Q: The target is the DUF6794 domain-containing protein from Monoglobus pectinilyticus.

Target sequence: MNLYSEIENIFPTLESLFSEKDLLKFKNTRIIDLYRYHFGLGTWIRNNLIYPKDSVLCDLFIENGIEQPDDMSSFIIKLFHYYVWNKI

Starting nanobody: QVQLVESGGGLVQAGGSLRLSCAASERTSSIFAMGWFRQAPGKEREFVAAIFWSDGSTDYADSVKGRFTISRDNNKNTISLQMNSLKPEDTAVYYCAALSVAATGPRIEEYKHWGQGTQVTVSS

A model of the two together, with the target as the first chain:
Amino acid sequence: MNLYSEIENIFPTLESLFSEKDLLKFKNTRIIDLYRYHFGLGTWIRNNLIYPKDSVLCDLFIENGIEQPDDMSSFIIKLFHYYVWNKI
Amino acid sequence: QVQLVESGGGLVQAGGSLRLSCAASERTSSIFAMGWFRQAPGKEREFVAAIFWSDGSTDYADSVKGRFTISRDNNKNTISLQMNSLKPEDTAVYYCAALSVAATGPRIEEYKHWGQGTQVTVSS
């Protein structure tokens, strides 16, 4: 099971958490400013996708050398930003 | 869209109590926090209390600590504000507000969902 394919599978769910206006604001956020989404989206990702018992996604991150939940959510947010940016 | 509906406002004498309620509509999975703000005549809207979905933690303005208690009922997507030992200075329109997961901080500007408000009047 591949880490990147599991992350890609959650993008529609993450997208559904945003209004169109908020998604446009997220899309237009500079990469250097993405850390700000740690407050809301990052917390949602950790509580719903990382911390639950027997999370496959958490196990895949650990297998790939990413062991800290904050780093896991940060990684997902960066990939999600790339996904949103390329949706034209 | 989240829709917020307040209830429970009214007229009460100083030293009395009121309980406000706010019901959130569908899509509560996107709510990160809910809270109460108030606006007295001629003043800016100010923070009163908030409760966070992630851990159930609460925050209060200094002016209401020890007198007001915010709580939630996750099964009904409802928050409440128990207001005890009310003072004339608590007279205001009280607004329910929500932060979504898209928020980047707890500041008032990040609250994008607001109720219509409920009047609380405390007579001396």

A: The structures and outcomes described here are computed by a structural model, plausible but unverified by measurement.

Q: Numbering each chain sequentially, what do the binder substitutions p.Ser29Asp and p.Ser100Arg do?

A: They bring a large predicted loss, so the starting nanobody remains the working design. Ser29 in CDR1 grazes target Trp44, and Ser100 in CDR3 grazes target Asp22. Arginine might seem a natural partner for that aspartate, but the model cannot place this variant reliably, and either new charge could be responsible.

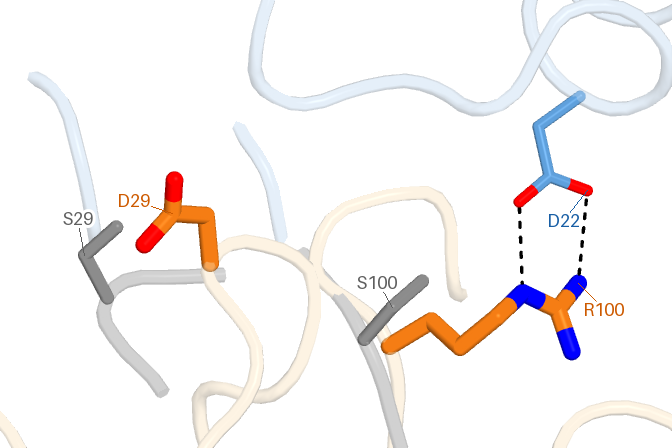
Substitutions p.Ser29Asp and p.Ser100Arg with target Asp22, showing old side chains in gray, new ones in orange and target residues in blue. Dashes in these pictures mark polar contacts in a single prediction; the text counts only contacts that most of the models share.

Q: What about p.Phe52Tyr in CDR2?

A: It comes out ahead in the prediction and becomes the working design. Either ring only brushes target Phe39. Tyrosine adds a polar hydroxyl, but the contacts do not explain the gain.

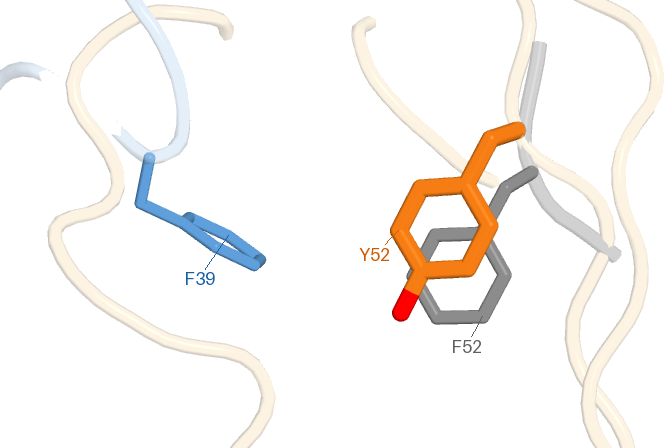
Substitution p.Phe52Tyr beside target Phe39.

Q: And p.Ala103Ile in CDR3?

A: By the model, it is far less likely to bind, and it is dropped. Ala103 rests against target Phe39 and forms a backbone hydrogen bond with target Gly40. Isoleucine leaves no dependable pose, suggesting that a backbone this close to the target has little room for a branched side chain.

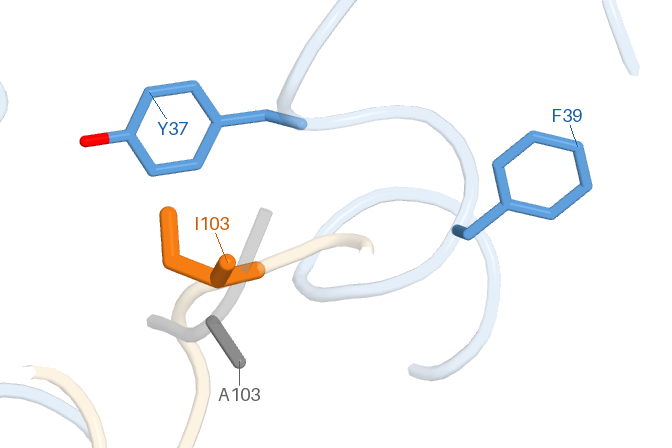
Substitution p.Ala103Ile with target Tyr37 and Phe39.

Q: How does p.Phe32Gly fare?

A: It falls far behind in the prediction, so Phe32 stays. This CDR1 ring covers target Phe39, Gly40 and Thr43, and without it no convincing complex forms. Glycine presumably leaves that helical surface bare and may loosen the loop.

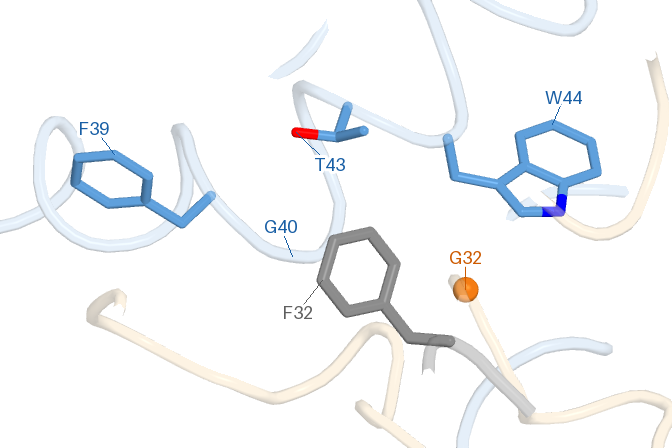
Substitution p.Phe32Gly with target Phe39, Gly40, Thr43 and Trp44.

Q: What happens with p.Val101Leu and p.Gly105Trp in CDR3?

A: The pair is a large predicted loss and is set aside. Val101 nestles against target Leu17, Leu41 and Trp44, with a backbone hydrogen bond to Leu41, while Gly105 skims target Phe39. The variant has no reliable placement. Extra bulk at either site could be the cause.

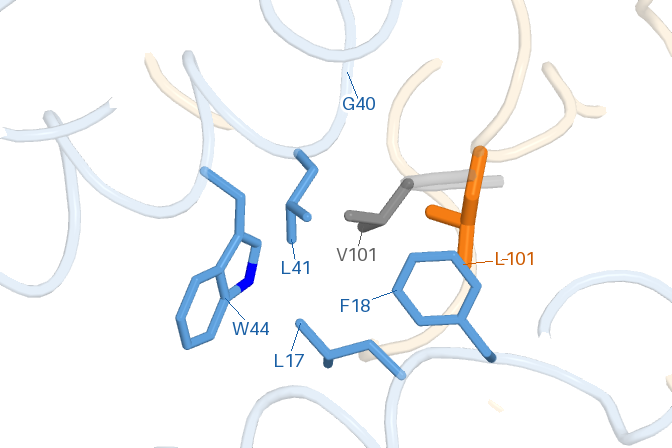
Substitution p.Val101Leu laid onto the earlier pose, with target Leu17, Phe18, Gly40, Leu41 and Trp44.

Q: And p.Phe32Tyr with p.Ala103Ser?

A: These come out far behind in the prediction, and neither is kept. Both original residues lie against target Phe39, and each gains a hydroxyl, leaving the pose uncertain. Burying a hydroxyl without a partner is costly, which might apply to either.

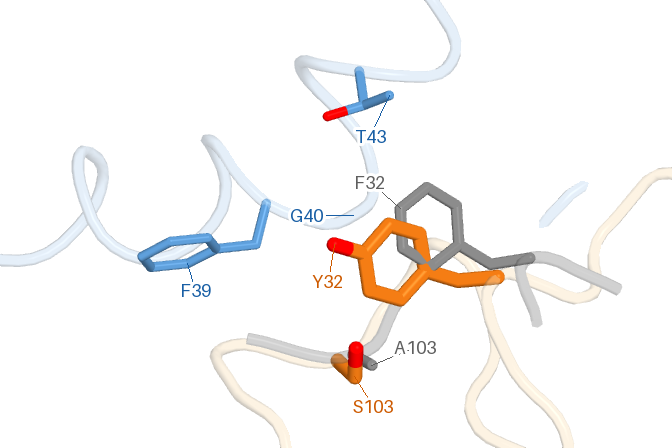
Substitutions p.Phe32Tyr and p.Ala103Ser with target Phe39, Gly40 and Thr43.

Q: What does a round with p.Phe32His and p.Lys112Gln give?

A: A predicted gain, and both enter the working design. His32 keeps a flat ring on target Phe39, Gly40 and Thr43 and adds a hydrogen bond to the Phe39 backbone. In CDR3, Lys112 sits near the like charge of target Lys25, whereas neutral Gln112 hydrogen-bonds to target Asp22. Both changes look helpful, but their shares cannot be separated.

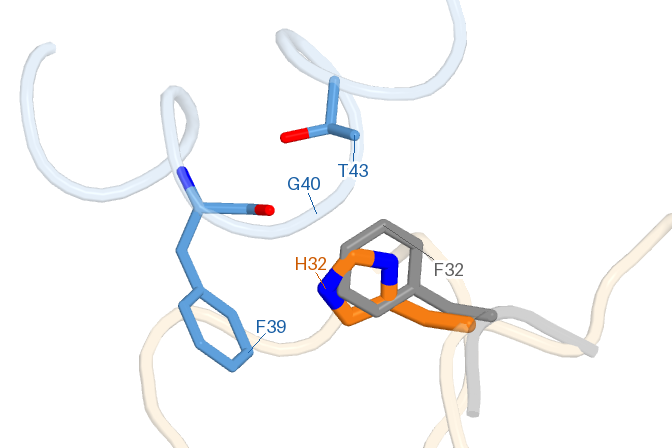
Substitution p.Phe32His with target Phe39, Gly40 and Thr43.

Q: How about p.Ser29Tyr with p.Ser54Asp?

A: This variant is more likely to bind, by the model, and takes over as the working design. Ser29 lightly touches target Leu17 and Trp44, while Tyr29 brushes Leu17, Phe18 and Ser19. In CDR2, Ser54 only grazes target Thr43 and Asn47, but Asp54 settles against Thr43.

Two hydrogen bonds also appear: a backbone bond from binder Ser30 to target Leu17, and one from binder Ser100 to target Asp22. The pair may help by subtly reseating the loops.

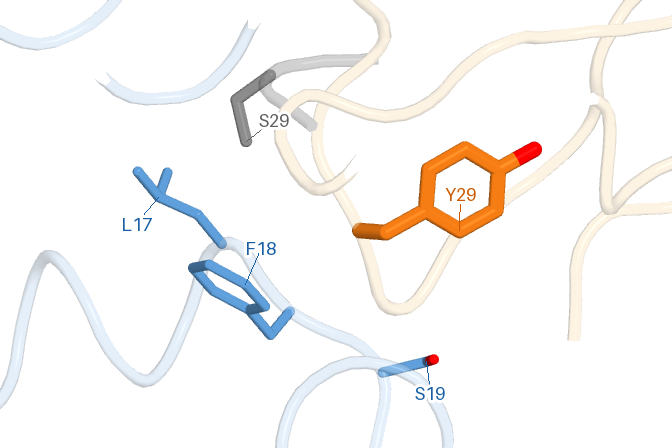
Substitution p.Ser29Tyr, with the old binder laid onto the new pose, near target Leu17, Phe18 and Ser19.

Q: What do p.Thr28Ser and p.His32Ile do in CDR1?

A: They come out behind in the prediction and are not carried forward. Ser28 loses threonine's faint contact with target Phe18 and Ser19. Ile32 covers the same patch as histidine and reaches target Trp44, but its side chain cannot hydrogen-bond to Phe39.

The Ser30 and Ser100 bonds also go. Binder Tyr29 and Trp53 gain backbone hydrogen bonds with target Trp44 and Asn47 respectively, and Val101 reaches target Phe18, but this apparently does not compensate.

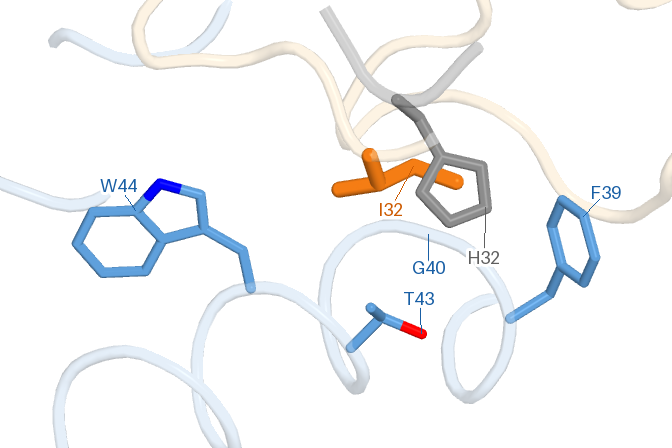
Substitution p.His32Ile with target Phe39, Gly40, Thr43 and Trp44.

Q: And p.Tyr29Asn with p.Ala102Ile?

A: The result is a predicted loss, leaving the working design unchanged. Asn29 trades tyrosine's light contacts for a backbone hydrogen bond with target Trp44. In CDR3, Ile102 adds target Leu17 to alanine's contacts with Phe18 and Asp22. The Ser30 and Ser100 bonds disappear again, perhaps outweighing those additions.

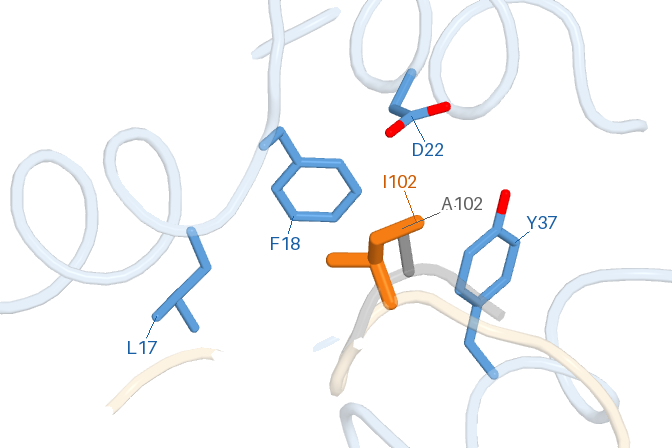
Substitution p.Ala102Ile with target Leu17, Phe18, Asp22 and Tyr37.

Q: What comes of p.His32Arg with p.Val101Ala?

A: The variant is much less likely to bind, by the model, and is discarded. No trustworthy pose remains. Arginine replaces the compact ring on target Phe39 with a long, charged chain, and alanine offers less hydrophobic surface to target Leu17 and Trp44. Either could undo the fit.

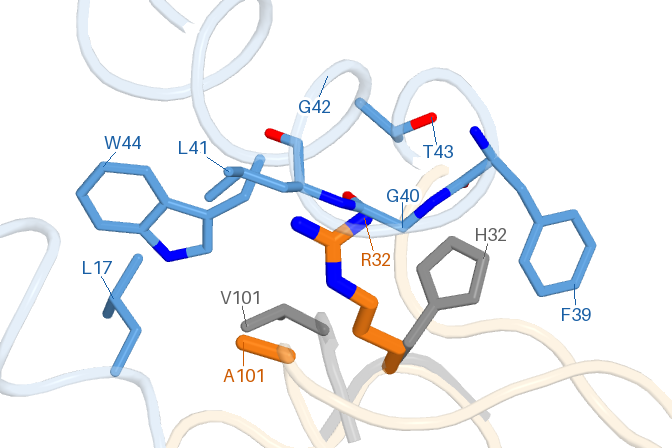
Substitutions p.His32Arg and p.Val101Ala laid onto the earlier pose, with target Leu17 and Phe39 through Trp44.

Q: How do p.Tyr29Phe and p.Ala103Leu fare?

A: They land far behind in the prediction and are dropped, with the complex unresolved. Tyr29, only lightly engaged, loses its hydroxyl, while position 103 grows against target Phe39. The earlier isoleucine result makes crowding at 103 plausible, though this round does not isolate it.

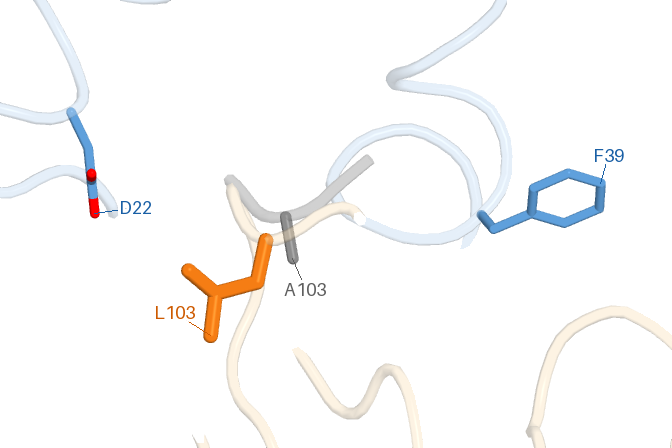
Substitution p.Ala103Leu with target Asp22 and Phe39.

Q: What about p.Tyr29Ile with p.Asp54Leu?

A: That is a large predicted loss, so Tyr29 and Asp54 stay. Ile29 grazes target Leu17 and Trp44, leaving Phe18 and Ser19, and the Ser30 backbone bond is lost. Leu54 touches target Asn47 as well as Thr43, but a greasy side chain may suit these polar neighbors poorly. The contacts only partly explain so large a drop.

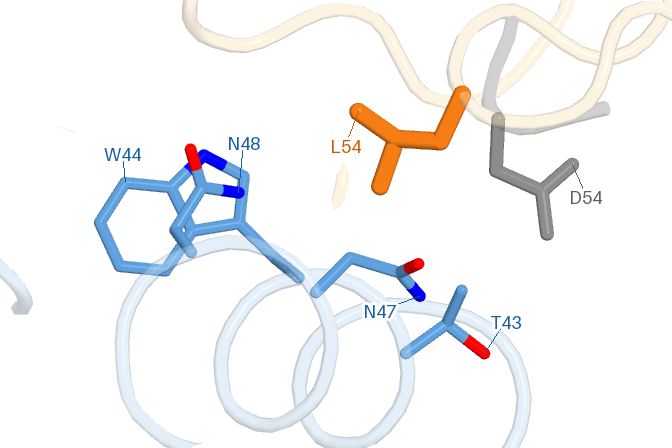
Substitution p.Asp54Leu with target Thr43, Trp44, Asn47 and Asn48.

Q: And p.Ala103Val with p.Thr104Trp?

A: By the model, binding is far less likely, and neither is retained. Ala103 and Thr104 form a compact stretch of CDR3, the first against target Phe39 and the second against Arg36 and Tyr37. Enlarging both gives no credible pose, possibly because the loop no longer fits.

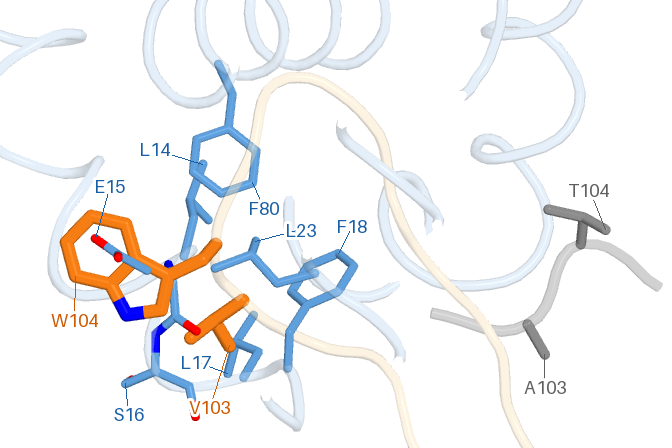
Substitutions p.Thr104Trp and p.Ala103Val laid onto the earlier pose, with target Leu14 through Phe18, Leu23 and Phe80.

Q: What does p.His32Thr do alone?

A: It comes out far behind in the prediction, so histidine stays. Thr32 still touches target Gly40 and Thr43 but loses both the packing and the hydrogen bond with Phe39. The surrounding contacts shift as with Ile32, including loss of the Ser30 and Ser100 bonds. Threonine is polar but probably too short to do histidine's job.

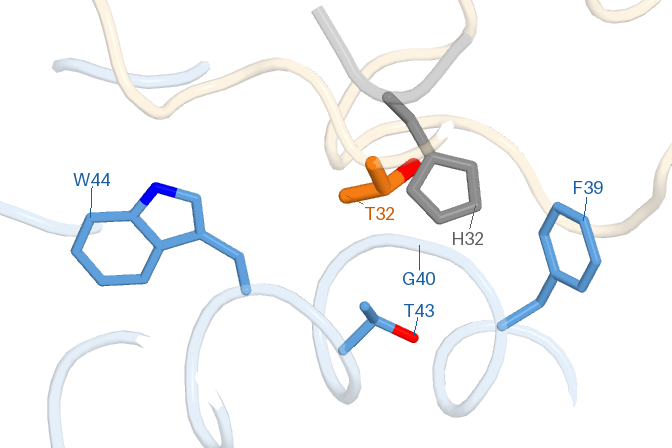
Substitution p.His32Thr with target Phe39, Gly40, Thr43 and Trp44.

Q: How about p.Val101Met with p.Gly105Glu?

A: Together they give a large predicted loss and are not adopted. Met101 keeps the backbone bond with target Leu41 and the contact with Trp44 but loses Leu17. Glu105, like glycine, just skims target Phe39. The Gln112 bond to target Asp22, absent from the working design by now, returns, but the Ser30 bond and Asp54's contact with target Thr43 go. Either substitution might be displacing the loops.

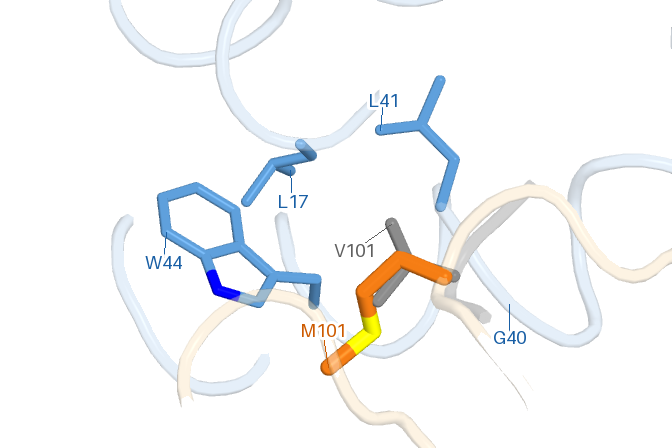
Substitution p.Val101Met with target Leu17, Gly40, Leu41 and Trp44.

Q: Which design is best overall?

A: The working design carrying p.Ser29Tyr, p.Phe32His, p.Phe52Tyr, p.Ser54Asp and p.Lys112Gln. It comes out far ahead of the start in the prediction, with a confidently modelled interface.

Final sequence: QVQLVESGGGLVQAGGSLRLSCAASERTYSIHAMGWFRQAPGKEREFVAAIYWDDGSTDYADSVKGRFTISRDNNKNTISLQMNSLKPEDTAVYYCAALSVAATGPRIEEYQHWGQGTQVTVSS

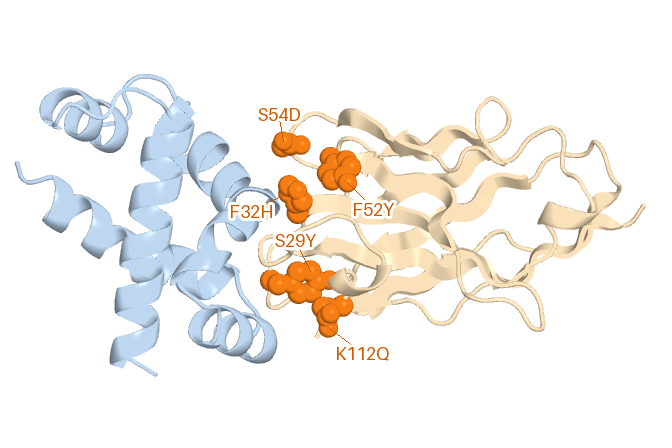
The final complex, with the target in pale blue, the binder in pale orange and side chains that differ from the start as orange spheres.

Q: What does this target want from a binder?

A: The predictions favor close cover of target Phe39, which binder His32, Tyr52, Leu99, Ala103 and Pro106 surround. At 32 they favor a compact ring, with histidine also able to bond to the target backbone. Glycine and threonine there each bring a large predicted loss.

In CDR3 they favor modest side chains: valine at 101 against target Leu17 and Trp44, its backbone bonded to Leu41; alanine at 102 against Phe18 and Asp22; alanine at 103; threonine at 104 against Arg36 and Tyr37; and glycine at 105. Bulk at 103 is best avoided, while evidence for the other CDR3 positions comes only from paired substitutions.

Around that core, the predictions favor tyrosine at 52 and, as pairs, Tyr29 with Asp54 and neutral Gln112 with His32. They also favor preserving the hydrogen bonds from binder Ser30 to target Leu17 and from binder Ser100 to target Asp22, since variants that trade them for other contacts come out behind.